The target was an acylphosphatase with this sequence: METREIHVYGLVQGVGFRWCTQILAKKYFLKGWVKNESDGSVNILIQGKDYVLNKFIQELPAAQSPAARIDKIEQKQLTNVAPLTRFTVKY

The starting design was a helical minibinder of 86 residues: MSEEARLLAEDIRELMESPTIMGAISKRIQYRVRASVATFIRNHGIDVTSAEGLYKVLWHVADLLFAALKGDEAGLRAVERAARQQ

Backbone model:
């Protein structure tokens, strides 16, 4: 069980990005949340097996609507994060 | 039903009943999505009390919603066709 925090930059707010991210996370039965940040980026926390998290991140751009554009993805592994039971959209 | 199956069923329900996701697609497309899920379960003999069966449903729902939200009519028809195939 790994936890990653993912920051996504680009044209990613107001374009259905959080909803497509939610659908993708649930498709892979990942737990966590997705949230808009005040700087226009989107922050994602996901928990799951390492290989599943890698698939999620790889597929994230293709899961989005044509209105979205991802310019940069930054990720880091977190430790000591309690297991979550759901994937939710936050603000 | 196992805890995994219960959580999968809840995830399916949340997607299918999301006012945000479903509100972003037309009522006609919403009907097509629901019909395809019912057809998929029936034609593929899905055991909706098992985690394995619910996983298959969740993937089908996700693929329908991705196509619907993108306005990808050809993609949506392809997923619907897969549901009709036994």

The site centred on a target helix carrying Trp19, Ile23, Lys26 and Lys27, flanked by the loop residues Phe29, Ala63 and Arg86. The binder approached it with helices 1, 2 and 4. Every structure and binding outcome described here was computed, and none was measured. Each design was made from the best one so far, called the parent sequence, and compared with it.

## Design 1: D11E

All told, the D11E variant was predicted to bind the target far more weakly. In binder helix 1, Asp11 had rested against the target's Lys26 and formed a salt bridge with it. With Glu11, no reliable arrangement of the complex emerged. Glutamate keeps the charge but adds a methylene group, so the position probably required the shorter reach. Asp11 stayed.

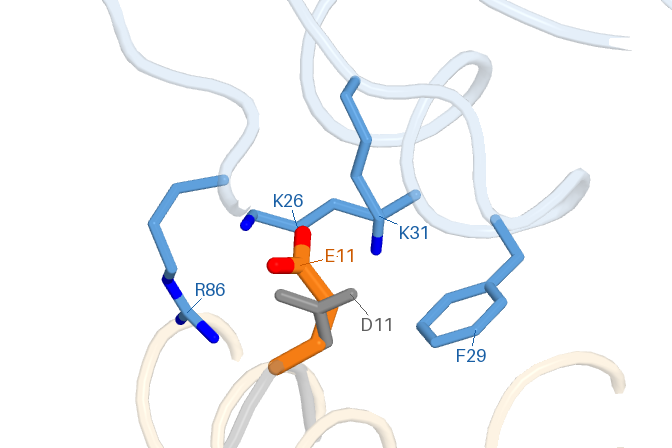
The D11E variant is laid onto the parent's pose, with the old side chain gray, the new one orange, and the target's Lys26, Phe29, Lys31 and Arg86 blue. In every panel, a dashed line is a polar contact in that particular model; the text counts only contacts that most of the models share.

## Design 2: E10D

Relative to the parent sequence, E10D made a better predicted binder. Glu10 in helix 1 had both packed against the target's Arg86 and paired with its charge. Asp10 kept only the salt bridge, while the binder's Glu14 gained a hydrogen bond to the target's Gln22. The shorter acid may have let the helix settle more favorably. This design became the parent sequence.

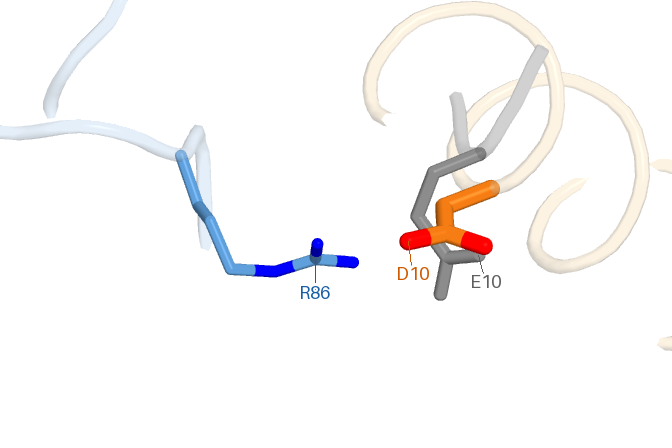
The E10D swap is shown beside the target's Arg86.

## Design 3: E14I

E14I left the binder's modelled hold on the target far looser. From helix 1, Glu14 had formed salt bridges with the target's Lys26 and Arg86, along with its hydrogen bond to Gln22. Isoleucine can supply neither kind of interaction, which likely explains why the variant could not be placed with confidence. The swap was dropped.

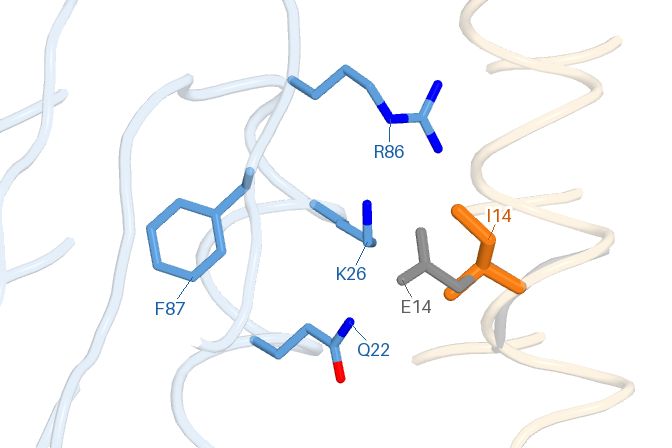
E14I is overlaid on the parent's pose, among the target's Gln22, Lys26, Arg86 and Phe87.

## Design 4: Y55L

Y55L was expected to weaken the complex greatly. Tyr55 in helix 4 had leaned on the target's Phe29, whereas the leucine variant had no dependable binding position. Leucine is hydrophobic but shorter and has no polar tip, suggesting that a greasy side chain alone was insufficient here. The parent sequence stood.

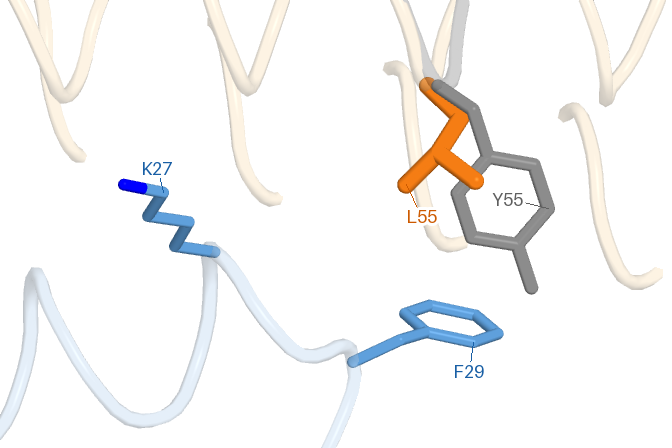
Y55L is superimposed on the parent's pose near the target's Lys27 and Phe29.

## Design 5: T20D

Our model suggested that T20D enhanced recognition of the target. In helix 2, Asp20 lay against the target's Trp19 just as Thr20 had, and the binder's Leu15 gained contact with the target's Gln22. Removing threonine's branch next to the backbone may have eased the local fit, although the contacts gave no clear cause. The swap was carried forward.

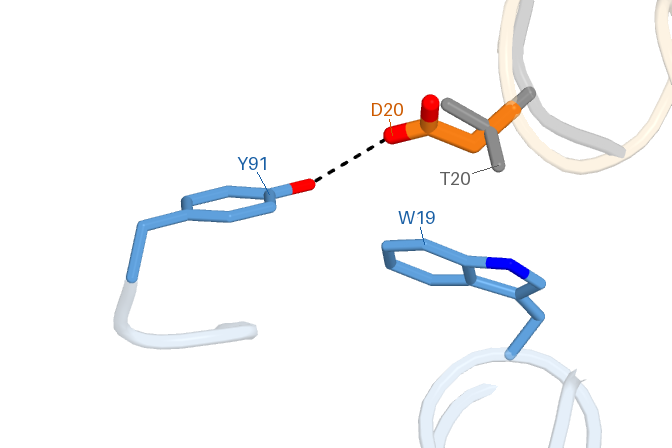
T20D appears with the target's Trp19 and Tyr91.

## Design 6: W59R

With W59R on the binder, predicted affinity decreased sharply. Trp59 in helix 4 had hydrogen-bonded to the backbone of the target's Lys27 and packed against Lys27 and Tyr28. Arg59 found no lasting partner, and helix 1 lost its contacts with the target's Gln22 and some packing against Lys26. Arginine probably could not replace the broad indole ring, and it brought positive charge toward the target's lysines. Trp59 was retained.

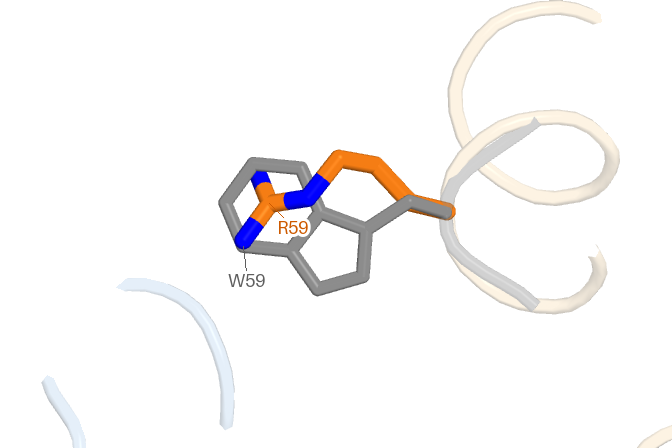
W59R is shown with the old binder laid onto the new pose and no target residue near enough to draw.

## Design 7: R77E

Overall, the R77E variant was predicted to bind about as well as the parent sequence. Neither arginine nor glutamate at this helix 5 position touched the target consistently, which plausibly explains why even a charge reversal mattered so little. The swap was not adopted.

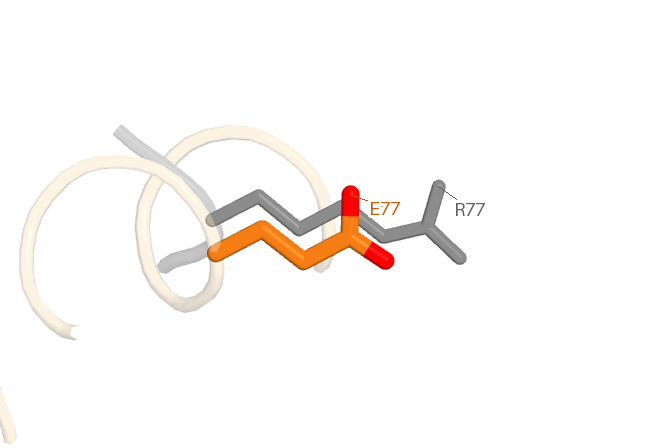
R77E is shown in close-up, with no target residue close enough to include.

## Design 8: Y55K

Compared with the parent sequence, Y55K gave a better binder in the prediction. Lys55 preserved the tyrosine's contact with the target's Phe29. The binder's Leu58 now reached that ring too, while Trp59 lost touch with the target's Tyr28. Lysine has a hydrocarbon stem and a positive tip, both of which can suit an aromatic ring, so either may have helped. Lys55 joined Asp10 and Asp20 in the parent sequence.

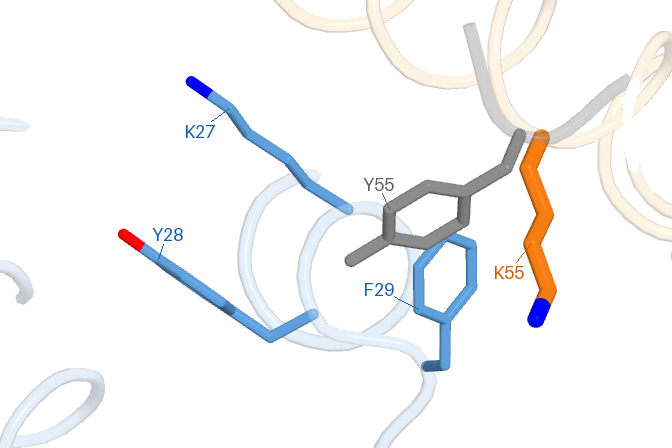
Y55K is drawn beside the target's Lys27, Tyr28 and Phe29.

## Design 9: L8F and L58F

Together, L8F and L58F left the computed hold on the target much looser. Leu8 in helix 1 and Leu58 in helix 4 had both met the target's Phe29, with Leu58 also touching its Lys26. The variant yielded no trustworthy placement. Two larger rings may have crowded this shared space, but neither swap could be blamed individually. Both leucines stayed.

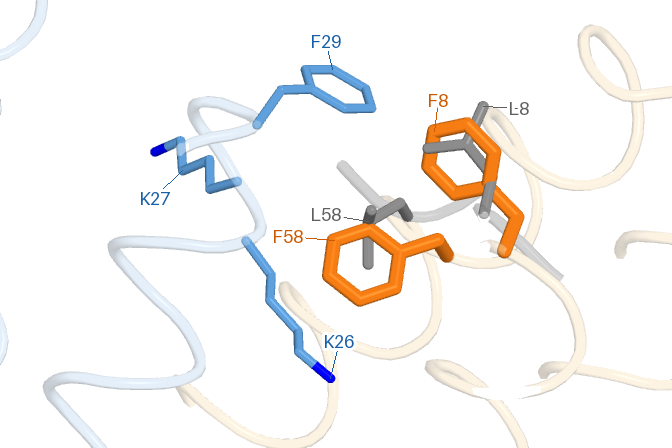
L8F and L58F are shown with the target's Lys26, Lys27 and Phe29.

## Design 10: D10E and F66L

The pair D10E and F66L was expected to strengthen the complex. The restored Glu10 lay against the target's Arg86 without the salt bridge that Asp10 had made. In helix 4, Leu66 kept the phenylalanine's contacts with the target's Ile23 and Ala63 but exchanged Leu24 for Cys20. Nearby, the binder's Leu69 reached the target's Cys20 and Lys70 reached its Gln64, while the binder's Leu65 left the target's Ile23.

A smaller side chain at position 66 may have reseated this end of the helix. That reading is tempting because aspartate had earlier been preferred at position 10, but neither swap was tested alone in this parent sequence. Both were carried forward.

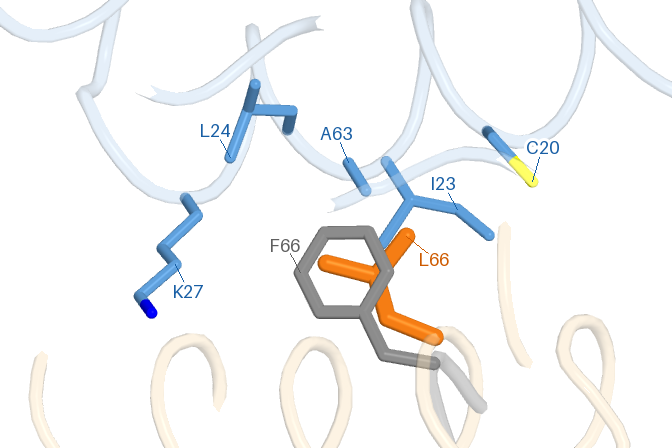
F66L is shown among the target's Cys20, Ile23, Leu24, Lys27 and Ala63.

## Design 11: L58K

Our model suggested that L58K hindered recognition of the target. Lys58 retained the leucine's packing against the target's Lys26 and Phe29 and even added a hydrogen bond to the Lys26 backbone, though the binder's Leu15 lost contact with the target's Gln22. The cost of partly burying a charge beside another lysine probably outweighed the new bond. Leu58 was kept.

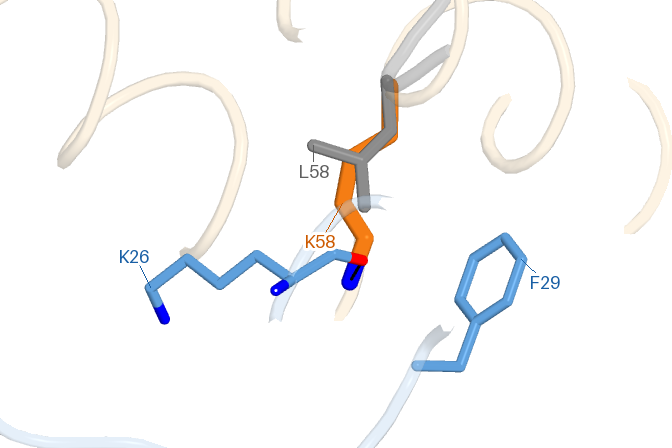
L58K appears next to the target's Lys26 and Phe29.

## Design 12: L7Q

With L7Q on the binder, computed affinity roughly matched that of the parent sequence. By this stage, Leu7 in helix 1 only grazed the target's Arg86, and Gln7 merely brushed its Lys31, Thr85 and Arg86. The binder's Leu65 also regained contact with the target's Ile23. Position 7 seemed too peripheral for its polarity to matter much, and the parent sequence was unchanged.

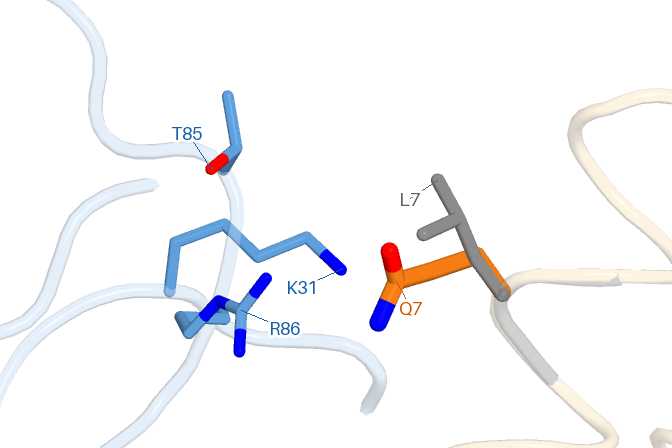
L7Q is drawn with the target's Lys31, Thr85 and Arg86.

## Design 13: A62Y

All told, the A62Y variant bound far more weakly in the model. The binder's Ala62, in helix 4, had sat against the target's Lys27. Tyrosine spread across the target's Ile23, Lys26 and Lys27, and the binder's Leu69 gained contact with the target's Trp19. In helix 1, however, Leu8 lost the target's Phe29, and Asp11 lost both its packing and its salt bridge with the target's Lys26. The large ring apparently acted as a wedge, gaining contacts at the expense of more useful ones. Alanine stayed.

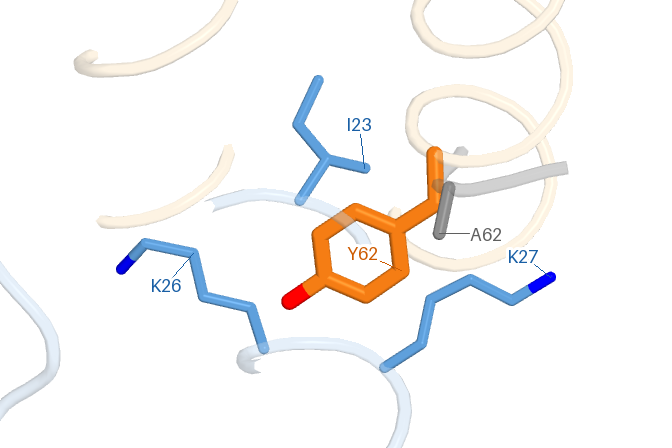
The binder's A62Y swap is shown against the target's Ile23, Lys26 and Lys27.

## Design 14: K70V

Relative to the parent sequence, K70V made a far poorer predicted binder. Lys70 in helix 4 had hydrogen-bonded to the backbone of the target's Ala62 and stretched along its Ala63, Gln64 and Ser65. With valine, the binder's placement became uncertain. A short, branched side chain presumably could not follow that stretch of the target, and valine is also less suited to helices. The swap was discarded.

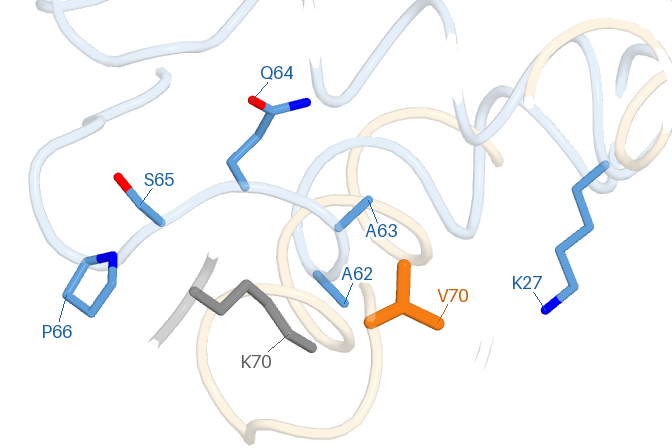
K70V is laid onto the parent's pose beside the target's Lys27 and its segment from Ala62 to Pro66.

## Design 15: K55E

K55E left the predicted hold on the target far looser than that of the parent sequence. Glu55 still touched the target's Phe29, as Lys55 had, but the binder shifted on the target. A negative charge may have been unwelcome near the electron-rich ring and the target's neighboring lysines. Lys55 remained.

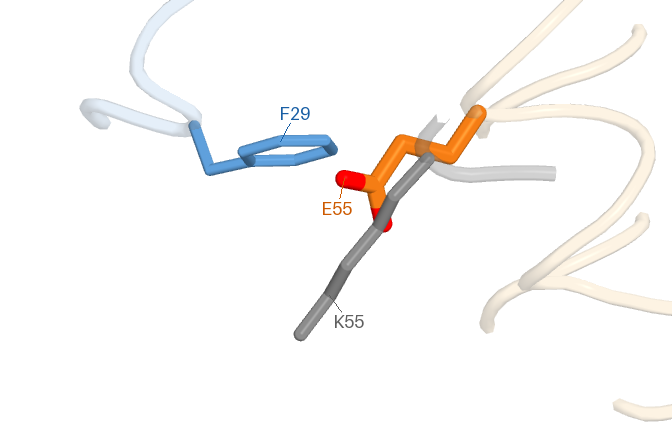
K55E is shown next to the target's Phe29.

## Design 16: K55R

K55R was expected to leave the strength of the complex essentially unchanged. Arg55 rested on the target's Phe29 as the lysine had. Taken with the tyrosine, leucine and glutamate results, this suggested a preference for a long, positively charged side chain at position 55. With no clear gain, the parent sequence kept lysine.

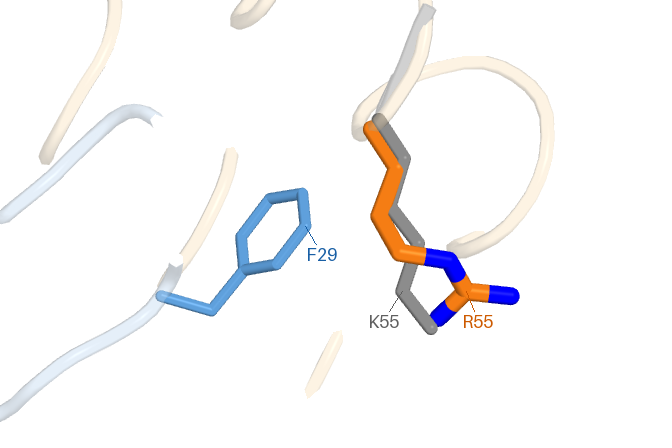
K55R is drawn alongside the target's Phe29.

## Design 17: D20N

Our model suggested that D20N had little effect on recognition of the target. Asn20 maintained the aspartate's contact with the target's Trp19, and the binder's Glu10 gained a salt bridge to the target's Arg86. Since the neutral amide served about as well as the acid, the earlier advantage over threonine probably owed more to shape than to charge. Asp20 was retained.

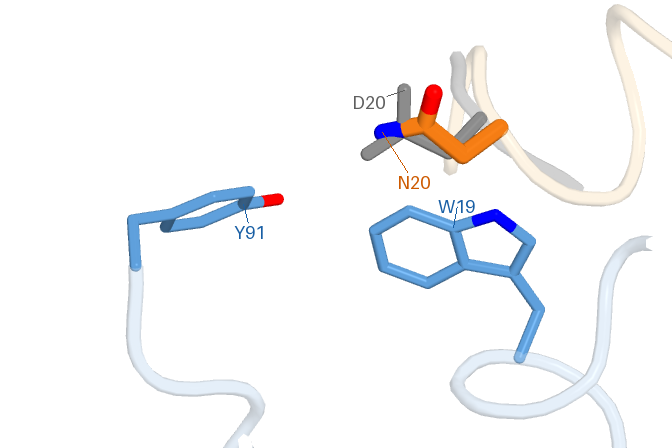
D20N is shown with the target's Trp19 and Tyr91.

## The final design

Design 10 was the best overall, with this sequence: MSEEARLLAEDIRELMESPDIMGAISKRIQYRVRASVATFIRNHGIDVTSAEGLKKVLWHVADLLLAALKGDEAGLRAVERAARQQ

It differed from the start by T20D, Y55K and F66L, position 10 having returned to glutamate. It was predicted to bind far better than the starting design, and its interface was modelled with confidence.

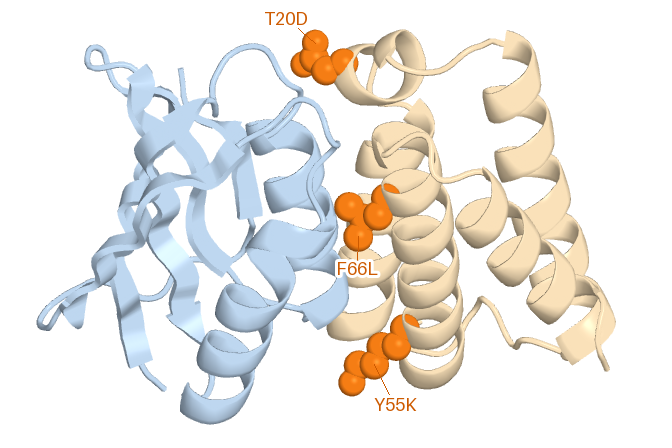
The whole final complex is shown with the target pale blue, the binder pale orange, and the side chains changed by T20D, Y55K and F66L as orange spheres.

## What this target wants

The predictions favored acids on binder helix 1 facing the target's Lys26 and Arg86, particularly the short Asp11 and the bridging Glu14, while position 10 accommodated either acid. Around the target's Phe29, they favored leucines at binder positions 8 and 58 and lysine or arginine at 55. Aspartate or asparagine at binder position 20 suited the target's Trp19.

Along helix 4, the preferred design met the target's Lys27 with an aromatic Trp59, a small Ala62 and an acidic Asp63, though the last was never varied. Its Leu66 and Leu69 covered the target's Cys20, and its long Lys70 reached the backbone of the target's Ala62. Binder positions 7 and 77 tolerated the swaps tried.

The predictions argued against lengthening the binder's Asp11, making position 14 hydrophobic, putting leucine or glutamate at 55, placing positive charge at 58 or 59, or shortening Lys70 to valine. They also disfavored added bulk at position 62, or at 8 and 58 together.